The target, a bacterial protein of the family "transposase InsO and inactivated derivatives", or possibly one domain of it: MTEAELVSKQPQPKTHRAEQRERPNIPNRLKREFDVPQPDCVWCGDITYIWAGKGWIYLAVVLDLCTRRIVGWHLSKTMDAGLVVAALDKAYQLRGKPQNIIFHSDQDSQYASVIFQQRMWRYKMKQSMSRRGNCWDNAPMERVFRSLKSEWVPKGGYQSFIDARKDIGSYLMGYYNYVRPSMEPWAIASNCGRKP

The starting minibinder, 80 residues long: GSPYSPAQQEERARLAAMFRELLKEFKVLKKELKKIRDRNKYLVKTSKDKKKYQRQLEIVIDLIENVKRKMAMLRKLLAQ

Predicted structure:
């Protein structure tokens, strides 16, 4: 992968732009309620970018708001709808194809895409989006990305996509999910639902 | 018996495996660091060459410090 090729596809930062898309007809179903009583009721999705050698790579994460565990993730060299669909698919498979989930995200075009909305419909999930310019709805996910970048990712970034995928996967599914039980109400999550 | 449930035992085994992988990476990086230092000491003749190898050294040192931090974090969890 060349730097020129990666630079031409580098996405914009996670800041809101002056001319963003018209607000989609997708309501905010979360309303700042982050204390969800059961697993597999509300999932949160977001995207971040990480330096890997000659360019940026993009990480989509799906977080369960009850357990605060990561249930799905995907890493890609392109920031498109396929990235967020793959993360959703992995979460859906991992959690045993749950139904009636509220999926919450910001208003990024990936989550507003026809392909993502069709997948939400196929999985019988209800979509929720934050209001434009409001970052309060994304606080749990911001903590995941801040922790990943401050605690785990090397200061100079990764040397390759393959190194990044291996290391980030280990962090999300191995380290982060286990640290949360020791620092979070993991036992409360067991009492939150019918899960072991 | 064990102070940990079967699920906790599996999680702790996963963390231990991560630690062992990090230790392997650490050993590889230390060997790489030695090679870079020998090269800088022995083959570098110009100020441009010296700056190039100094950057390579800084990258490897950053990766070593990162792995050491990760191992310390995991060791603390496994000691609980």
């Amino acid at each position: 992968m060349t730097e020129a090729e990666l630079v031409s596809k580098q996405p914009q930062p996670k800041t809101h732009r002056a001319e963003q898309r018209e607000r989609p007809n997708i309501p905010n179903r979360l309303k700042r309620e982050f204390d969800v009583p059961q697993p597999d009721c509300v999932w949160c999705g977001d995207i971040t970018y990480i330096w890997a050698g000659k360019g940026w790579i993009y990480l989509a994460v799906v977080l369960d708001l009850c357990t605060r565990r990561i249930v799905g993730w995907h890493l890609s060299k392109t920031m498109d709808a396929g990235l967020v669909v793959a993360a959703l698919d992995k979460a859906y498979q991992l959690r045993g194809k749950p139904q009636n989930i509220i999926f919450h995200s910001d208003q990024d075009s990936q989550y507003a895409s026809v392909i993502f909305q069709q997948r939400m419909w196929r999985y019988k999930m209800k979509q929720s989006m934050s209001r434009r310019g409001n970052c309060w709805d994304n606080a749990p996910m911001e903590r995941v990305f801040r922790s990943l970048k401050s605690e785990w990712v090397p200061k100079g970034g990764y040397q390759s996509f393959i190194d990044a995928r291996k290391d980030i996967g280990s962090y999300l599914m191995g380290y982060y999910n286990y640290v949360r039980p020791s620092m979070e109400p993991w036992a409360i999550a067991s009492n939150c639902g019918r899960k072991p | 018996g064990s102070p940990y449930s079967p699920a906790q035992q599996e999680e702790r085994a996963r963390l231990a495996a991560m630690f062992r992988e990090l230790l392997k990476e650490f050993k590889v990086l230390k060997k790489e660091l030695k090679k870079i230092r020998d090269r800088n000491k022995y083959l570098v003749k110009t100020s441009k060459d010296k700056k190039k190898y100094q950057r390579q050294l800084e990258i490897v040192i950053d990766l070593i410090e990162n792995v050491k931090r990760k191992m310390a974090m995991l060791r603390k969890l496994l000691a609980q």

The site centers on the target's Glu151, Trp152 and Pro154 and a helical stretch carrying Asp167, Gly174, Tyr175 and Tyr178. Two binder helices lie against it. All structures here are modeled, and every verdict on binding is predicted from them rather than measured. Each design is made from the template, meaning the best design so far.

The binder's Asp62 hydrogen-bonds to the backbone of target Gly156, and its Leu63 rests against target Pro154 and Gln159. After swapping aspartate 62 to histidine and leucine 63 to arginine in the second helix, how does binding compare with the start?

Result: It is predicted to be far worse, and no reliable pose emerges. Losing either the hydrogen bond or the nonpolar packing could be responsible.

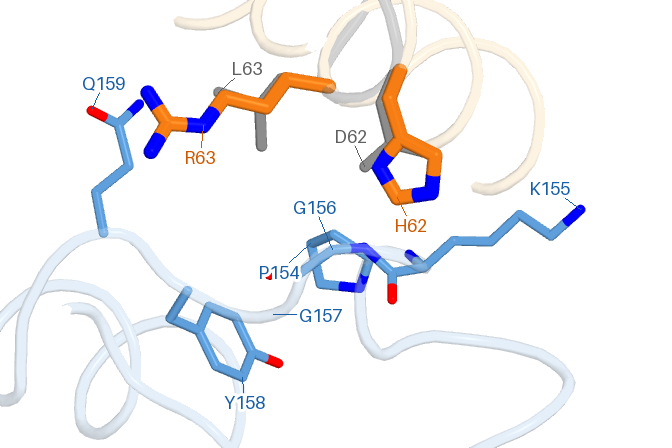
Aspartate 62 to histidine and leucine 63 to arginine near target Pro154, Gly156 and Gln159, with old side chains gray, new ones orange and target residues blue. The close-ups each come from a single predicted structure, whose polar contacts are dashed; some don't hold up in repeat predictions, and the text doesn't count them.

Leu15, in the binder's first helix, only grazes target Gly174, Tyr175 and Tyr178. How does a design with leucine 15 to tyrosine compare with the template in affinity?

Result: It is predicted to fall far short, with no trustworthy placement on the target. The larger ring may not fit the way this template sits.

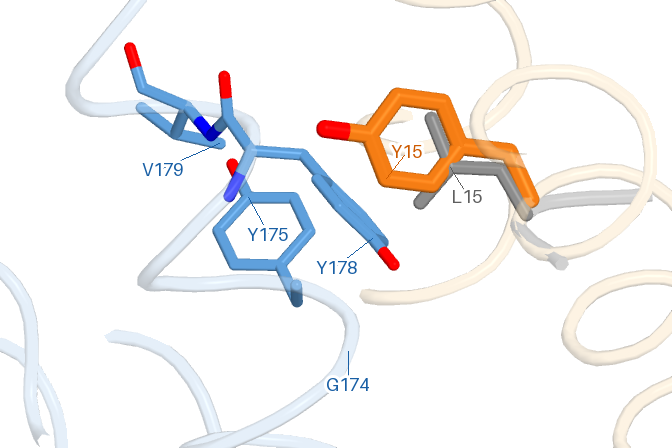
Leucine 15 to tyrosine beside target Gly174, Tyr175 and Tyr178.

The binder's Leu63 meets target Pro154 and Gln159, while its Met73 lies against target Glu151, Trp152 and Tyr175. What affinity change is expected from leucine 63 to aspartate with methionine 73 to threonine?

Result: A large predicted decrease, with the pose left uncertain. Both swaps put short polar groups in place of greasy ones, which probably weakens packing along the second helix.

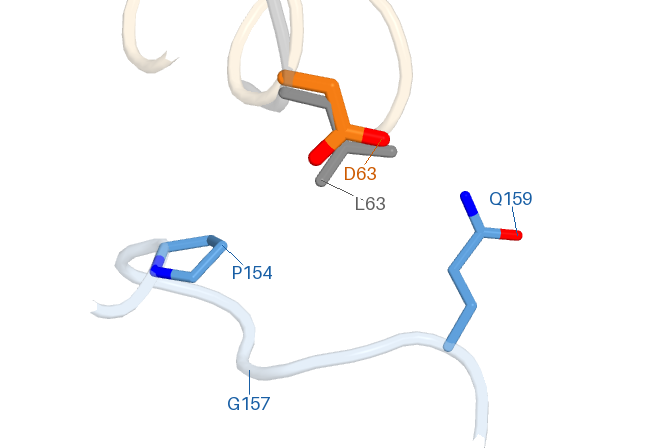
Leucine 63 to aspartate near target Pro154 and Gln159.

The binder's Leu15 brushes target Gly174, Tyr175 and Tyr178, and its Tyr42 has no lasting target contact. Where does leucine 15 to tyrosine with tyrosine 42 to glutamate belong: stronger binder, weaker binder or no change?

Result: Stronger binder, by prediction, and both swaps enter the template. The pose shifts, and Tyr15 settles against target Gly174 and Tyr178. The binder's Arg12 gains a hydrogen bond to target Tyr178, and its Phe19 reaches target Gly174 and Tyr175. Binder Glu11, Met18 and Asp62 give up their links to target Tyr178, Trp152 and Gly156, respectively. Since Tyr15 alone fares badly, Glu42 apparently helps accommodate it, though the contacts do not show how.

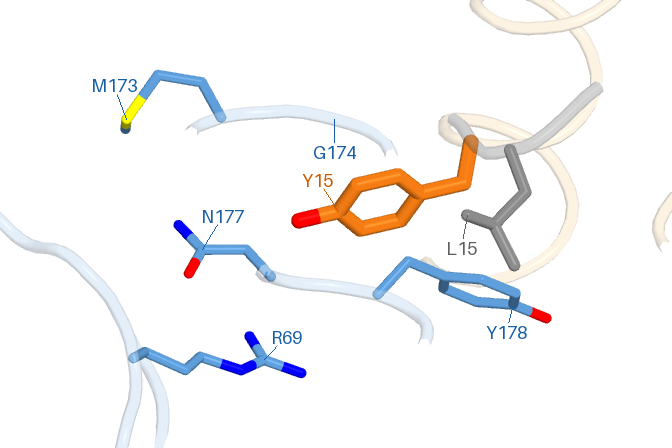
Leucine 15 to tyrosine among target Met173, Gly174, Asn177 and Tyr178.

The binder's Asn66 hydrogen-bonds to the backbone of target Trp152 and touches target Pro154, while its Leu63 covers that proline and target Gln159. Following leucine 63 to lysine and asparagine 66 to histidine, how does binding compare with the template?

Result: The design is predicted to bind far worse and lacks a dependable pose. Histidine may miss the backbone bond, and a charged lysine may be a poor partner for the proline ring.

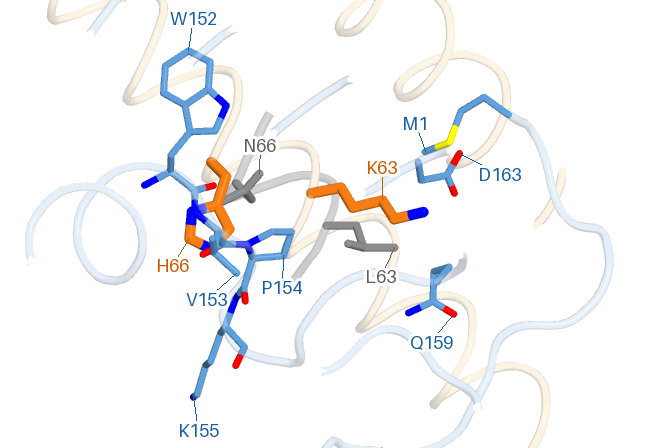
Leucine 63 to lysine and asparagine 66 to histidine near target Trp152, Pro154 and Gln159.

The binder's Tyr15 lies against target Gly174 and Tyr178. How does tyrosine 15 to phenylalanine measure up to the template in affinity?

Result: It falls far short in the prediction. Phe15 keeps the contact with target Tyr178 but loses Gly174. Only a hydroxyl is removed, so that group may help seat the ring, although no hydrogen bond is seen for it.

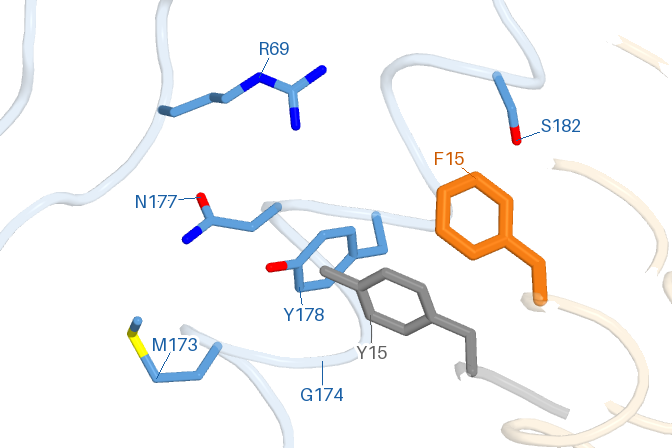
Tyrosine 15 to phenylalanine beside target Gly174, Asn177 and Tyr178.

The binder's Ile59 sits against target Leu6 and Ser8, and its Leu63 against target Pro154 and Gln159. What is the expected affinity change for isoleucine 59 to tyrosine with leucine 63 to lysine?

Result: A large computed decrease, without a convincing pose. These target loops may prefer compact nonpolar partners to a bulky ring or a charge, but neither swap is tested alone.

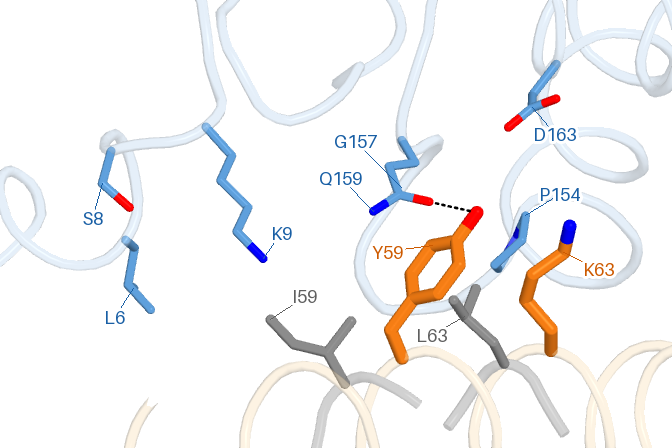
Isoleucine 59 to tyrosine and leucine 63 to lysine near target Leu6, Ser8, Pro154 and Gln159.

The binder's Lys52 leans on target Glu5, and its Leu74 just reaches target Tyr175. Does lysine 52 to glycine with leucine 74 to lysine give a stronger binder, a weaker binder or no change?

Result: A much weaker binder is predicted, and its placement is unresolved. Glycine may loosen the helix, while lysine may bring a charge into nonpolar surroundings.

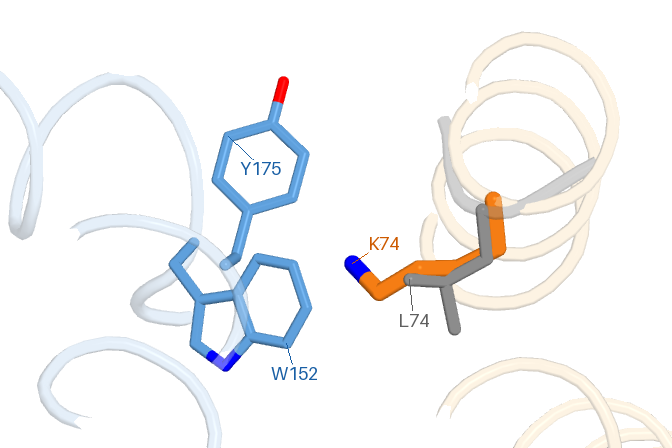
Leucine 74 to lysine near target Trp152 and Tyr175.

The binder's Asp62 now only skims target Lys155. Following aspartate 62 to glutamine, how does binding compare with the template?

Result: It is predicted to be far worse, with no reliable pose. So faint a contact hardly explains the drop, though attraction between the aspartate and the lysine may contribute.

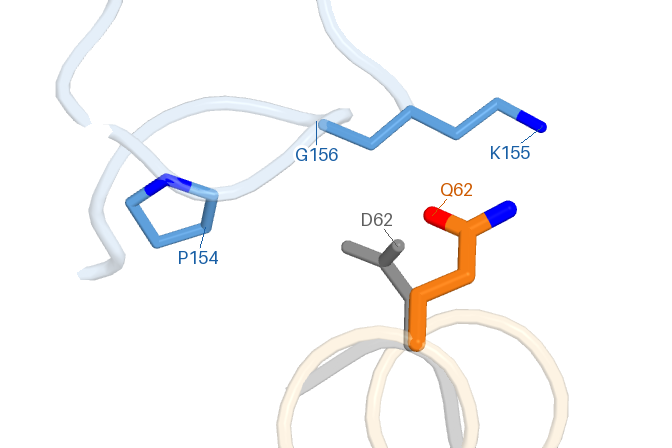
Aspartate 62 to glutamine beside target Pro154, Lys155 and Gly156.

The binder's Arg12 lies along target Tyr178 and hydrogen-bonds to it, while its Phe19 covers target Gly174, Tyr175 and Tyr178. How does arginine 12 to leucine with phenylalanine 19 to tryptophan compare with the template in affinity?

Result: It is expected to fall well short, and it cannot be placed with confidence. Leucine cannot supply the hydrogen bond and tryptophan may be too large, so either could be the cause.

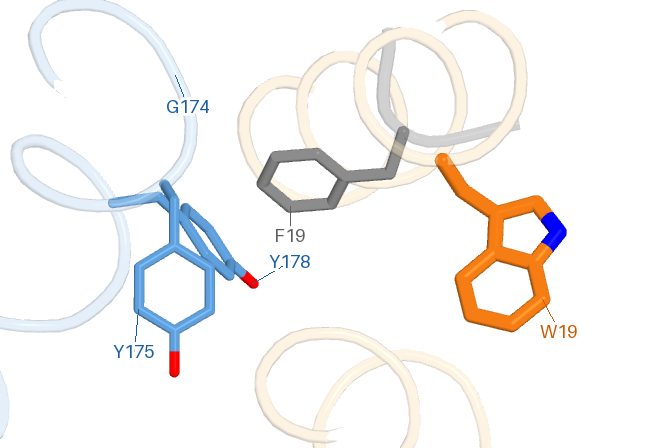
Phenylalanine 19 to tryptophan near target Gly174, Tyr175 and Tyr178.

Leu77, near the end of the binder's second helix, touches target Tyr175 and Val179. What affinity change is expected from leucine 77 to valine?

Result: A predicted increase, and Val77 joins the template. It nestles against target Tyr178 and Val179. The binder's Met73 gains contact with target Glu151, while its Leu63 loses target Gln159. The shorter side chain, still nonpolar, may let this end of the helix fit more snugly.

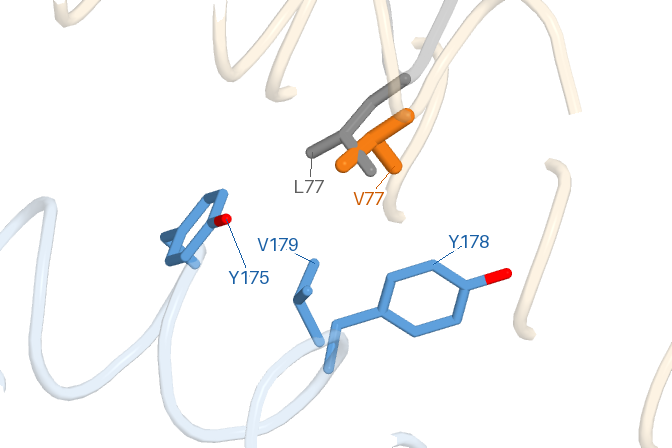
Leucine 77 to valine beside target Tyr175, Tyr178 and Val179.

The binder's Tyr15 rests on target Gly174 and Tyr178, and its Met18 grazes the same glycine. Which bin takes tyrosine 15 to glutamine with methionine 18 to tyrosine: stronger, weaker or unchanged?

Result: Weaker, by a wide predicted margin. Gln15 retains only target Tyr178, and Tyr18 merely brushes target Ser170 and Gly174. A ring at position 18 seems unable to make up for the one removed at 15.

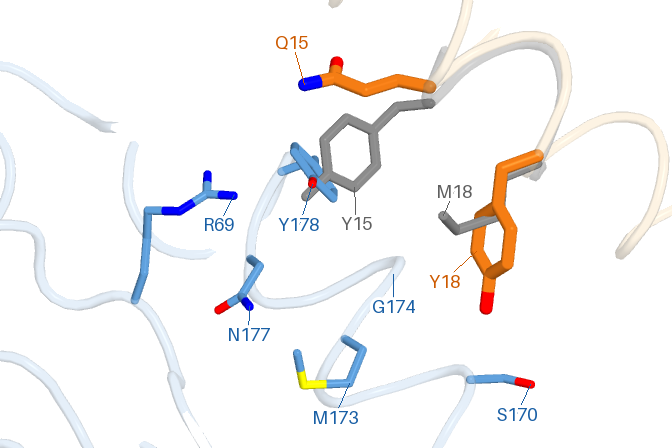
Tyrosine 15 to glutamine and methionine 18 to tyrosine near target Ser170, Gly174 and Tyr178.

Swapping tyrosine 15 to leucine replaces the binder ring lying on target Gly174 and Tyr178 with the original residue. How does binding compare with the template?

Result: It is predicted to be far worse. Leu15 meets target Tyr175 and Tyr178 in a shifted pose, where binder Glu11 and Met18 recover contacts they have in the starting design. The binder's Phe19, however, loses target Gly174, Tyr175 and Tyr178. This suggests that Tyr15, with Glu42 present, supports the pose that engages Phe19.

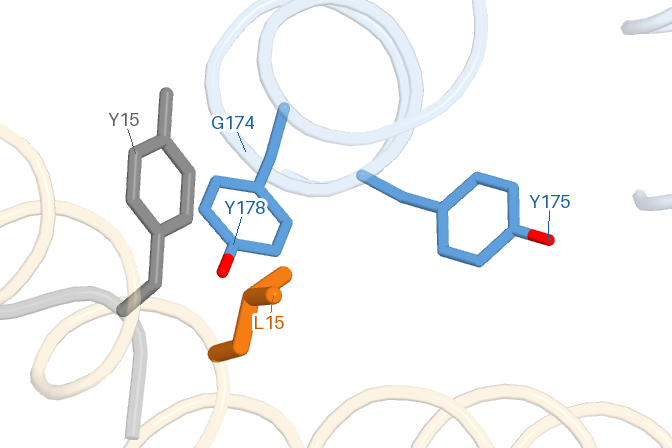
Tyrosine 15 to leucine beside target Gly174, Tyr175 and Tyr178.

The binder's Tyr15 contacts target Gly174 and Tyr178, and its Met73 spans target Glu151, Trp152 and Tyr175. How does tyrosine 15 to isoleucine with methionine 73 to leucine stand against the template in affinity?

Result: It is predicted to fall short. The pose moves, leaving Ile15 with only target Tyr178 and Leu73 with only target Tyr175. The binder's Glu11 loses a salt bridge to target Arg69, and its Arg12 and Ile59 stop packing against target Tyr178 and Leu6, respectively. The branched replacements probably lack the reach of the originals.

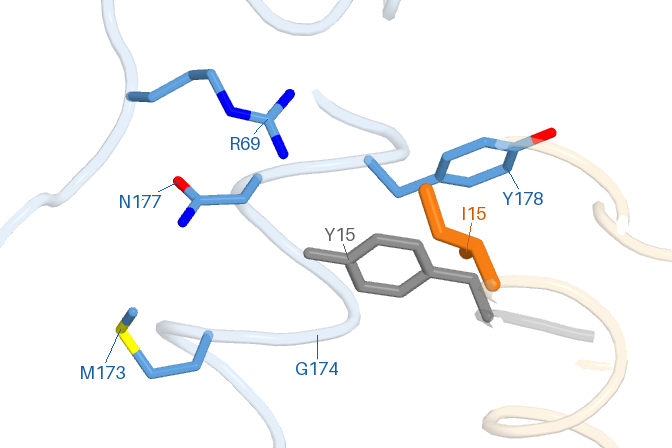
Tyrosine 15 to isoleucine near target Arg69, Gly174 and Tyr178.

Neither Leu29 in the binder's first helix nor Gln54 in its second touches the target consistently. What is the expected affinity change for leucine 29 to lysine with glutamine 54 to lysine?

Result: A predicted increase, and both swaps pass into the template. Neither lysine makes a lasting contact, but the binder's Leu63 regains target Gln159 and its Val77 adds target Tyr175. Extra positive charge might suit the site's acidic residues, though the contacts offer no direct explanation.

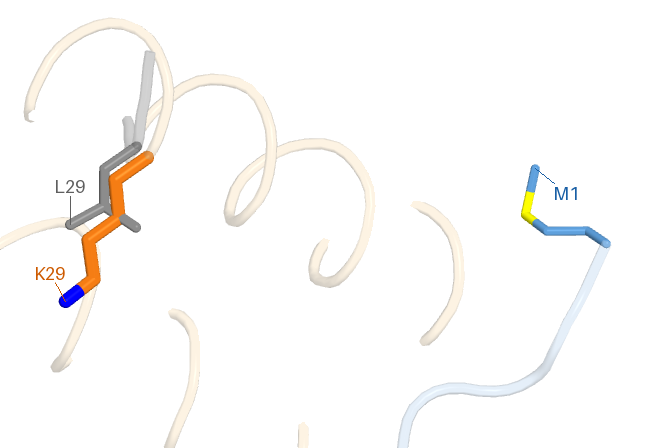
Leucine 29 to lysine, shown with target Met1.

Tyr53, in the binder's second helix, has no regular partner on the target. Does tyrosine 53 to arginine count as stronger, weaker or no change?

Result: No predicted change to speak of, so the template keeps Tyr53. Arg53 also stays clear of the target, and the binder's Val60 loses contact with target Leu6 at little apparent cost.

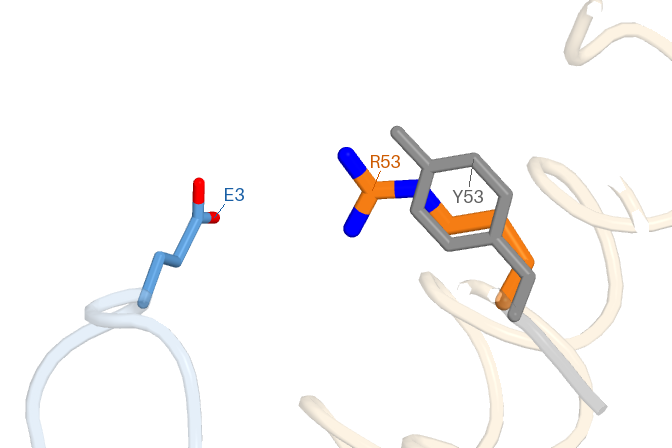
Tyrosine 53 to arginine, shown with target Glu3.

The binder's Lys70 lies against target Trp152, hydrogen-bonds to its backbone and forms a salt bridge with target Asp167. Following lysine 70 to arginine, how does binding compare with the template?

Result: It is predicted to be far worse, and no credible pose is found. The charge is unchanged, so shape probably matters: arginine's broad, flat tip may not fit where lysine's small amino group serves both partners.

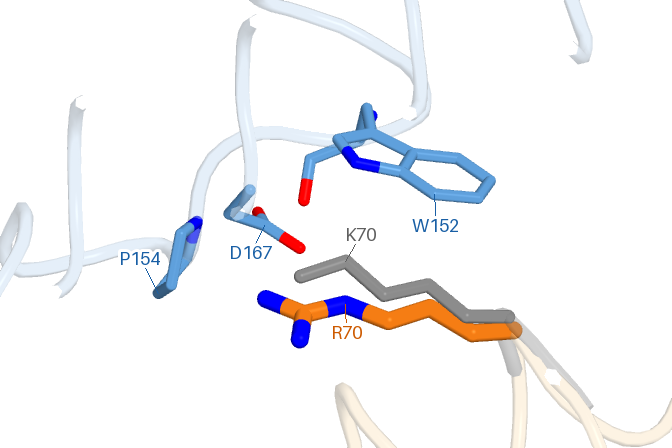
Lysine 70 to arginine among target Trp152, Pro154 and Asp167.

The binder's Glu58 has no persistent target contact, and its Leu74 lightly touches target Trp152 and Tyr175. How does glutamate 58 to arginine with leucine 74 to tyrosine compare with the template in affinity?

Result: It is predicted to fall far short, with its pose in doubt. Tyr74 may crowd the target's aromatic rings, though a contribution from Arg58 cannot be excluded.

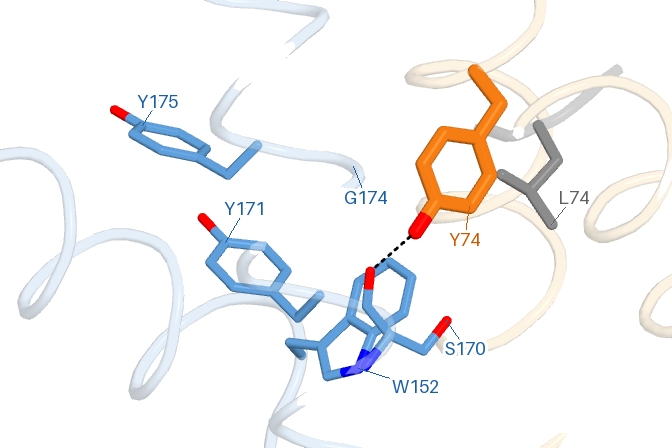
Leucine 74 to tyrosine near target Trp152, Tyr171 and Tyr175.

The best design overall carries leucine 15 to tyrosine, leucine 29 to lysine, tyrosine 42 to glutamate, glutamine 54 to lysine and leucine 77 to valine. It is predicted to bind far better than the start, and its interface is modeled with confidence.

Its sequence: GSPYSPAQQEERARYAAMFRELLKEFKVKKKELKKIRDRNKELVKTSKDKKKYKRQLEIVIDLIENVKRKMAMLRKVLAQ

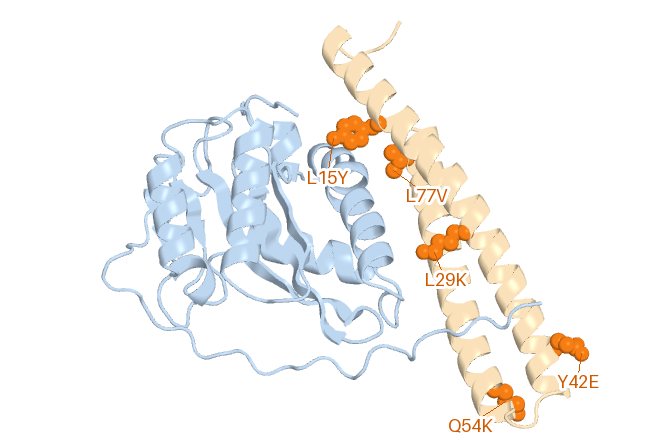
The whole final complex, with the target pale blue, the binder pale orange and side chains that differ from the start as orange spheres.

What does this target want from a binder? On the first helix, the predictions favor aromatic rings over target Gly174 and Tyr178, where glycine's lack of a side chain likely leaves room. Binder Tyr15 and Phe19 supply them, and Arg12 adds a hydrogen bond. Tyr15 is favored only in designs that also carry Glu42, and there neither phenylalanine nor leucine can replace it. Binder Glu11 and Glu25 add salt bridges to target Arg69 and Lys166.

On the second helix, the predictions favor Asn66 and Lys70 for bonding to the backbone of target Trp152, with the lysine also pairing with target Asp167. Nonpolar binder residues flank them: Ile59 on target Leu6, Leu63 on target Pro154, Met73 across target Trp152 and Tyr175, and a small Val77 by target Val179.

The predictions argue against arginine at binder position 70 and glutamine at 62, mild as those swaps look. Charges at 63 and lysine or tyrosine at 74 also seem best avoided, although that evidence comes only from paired swaps.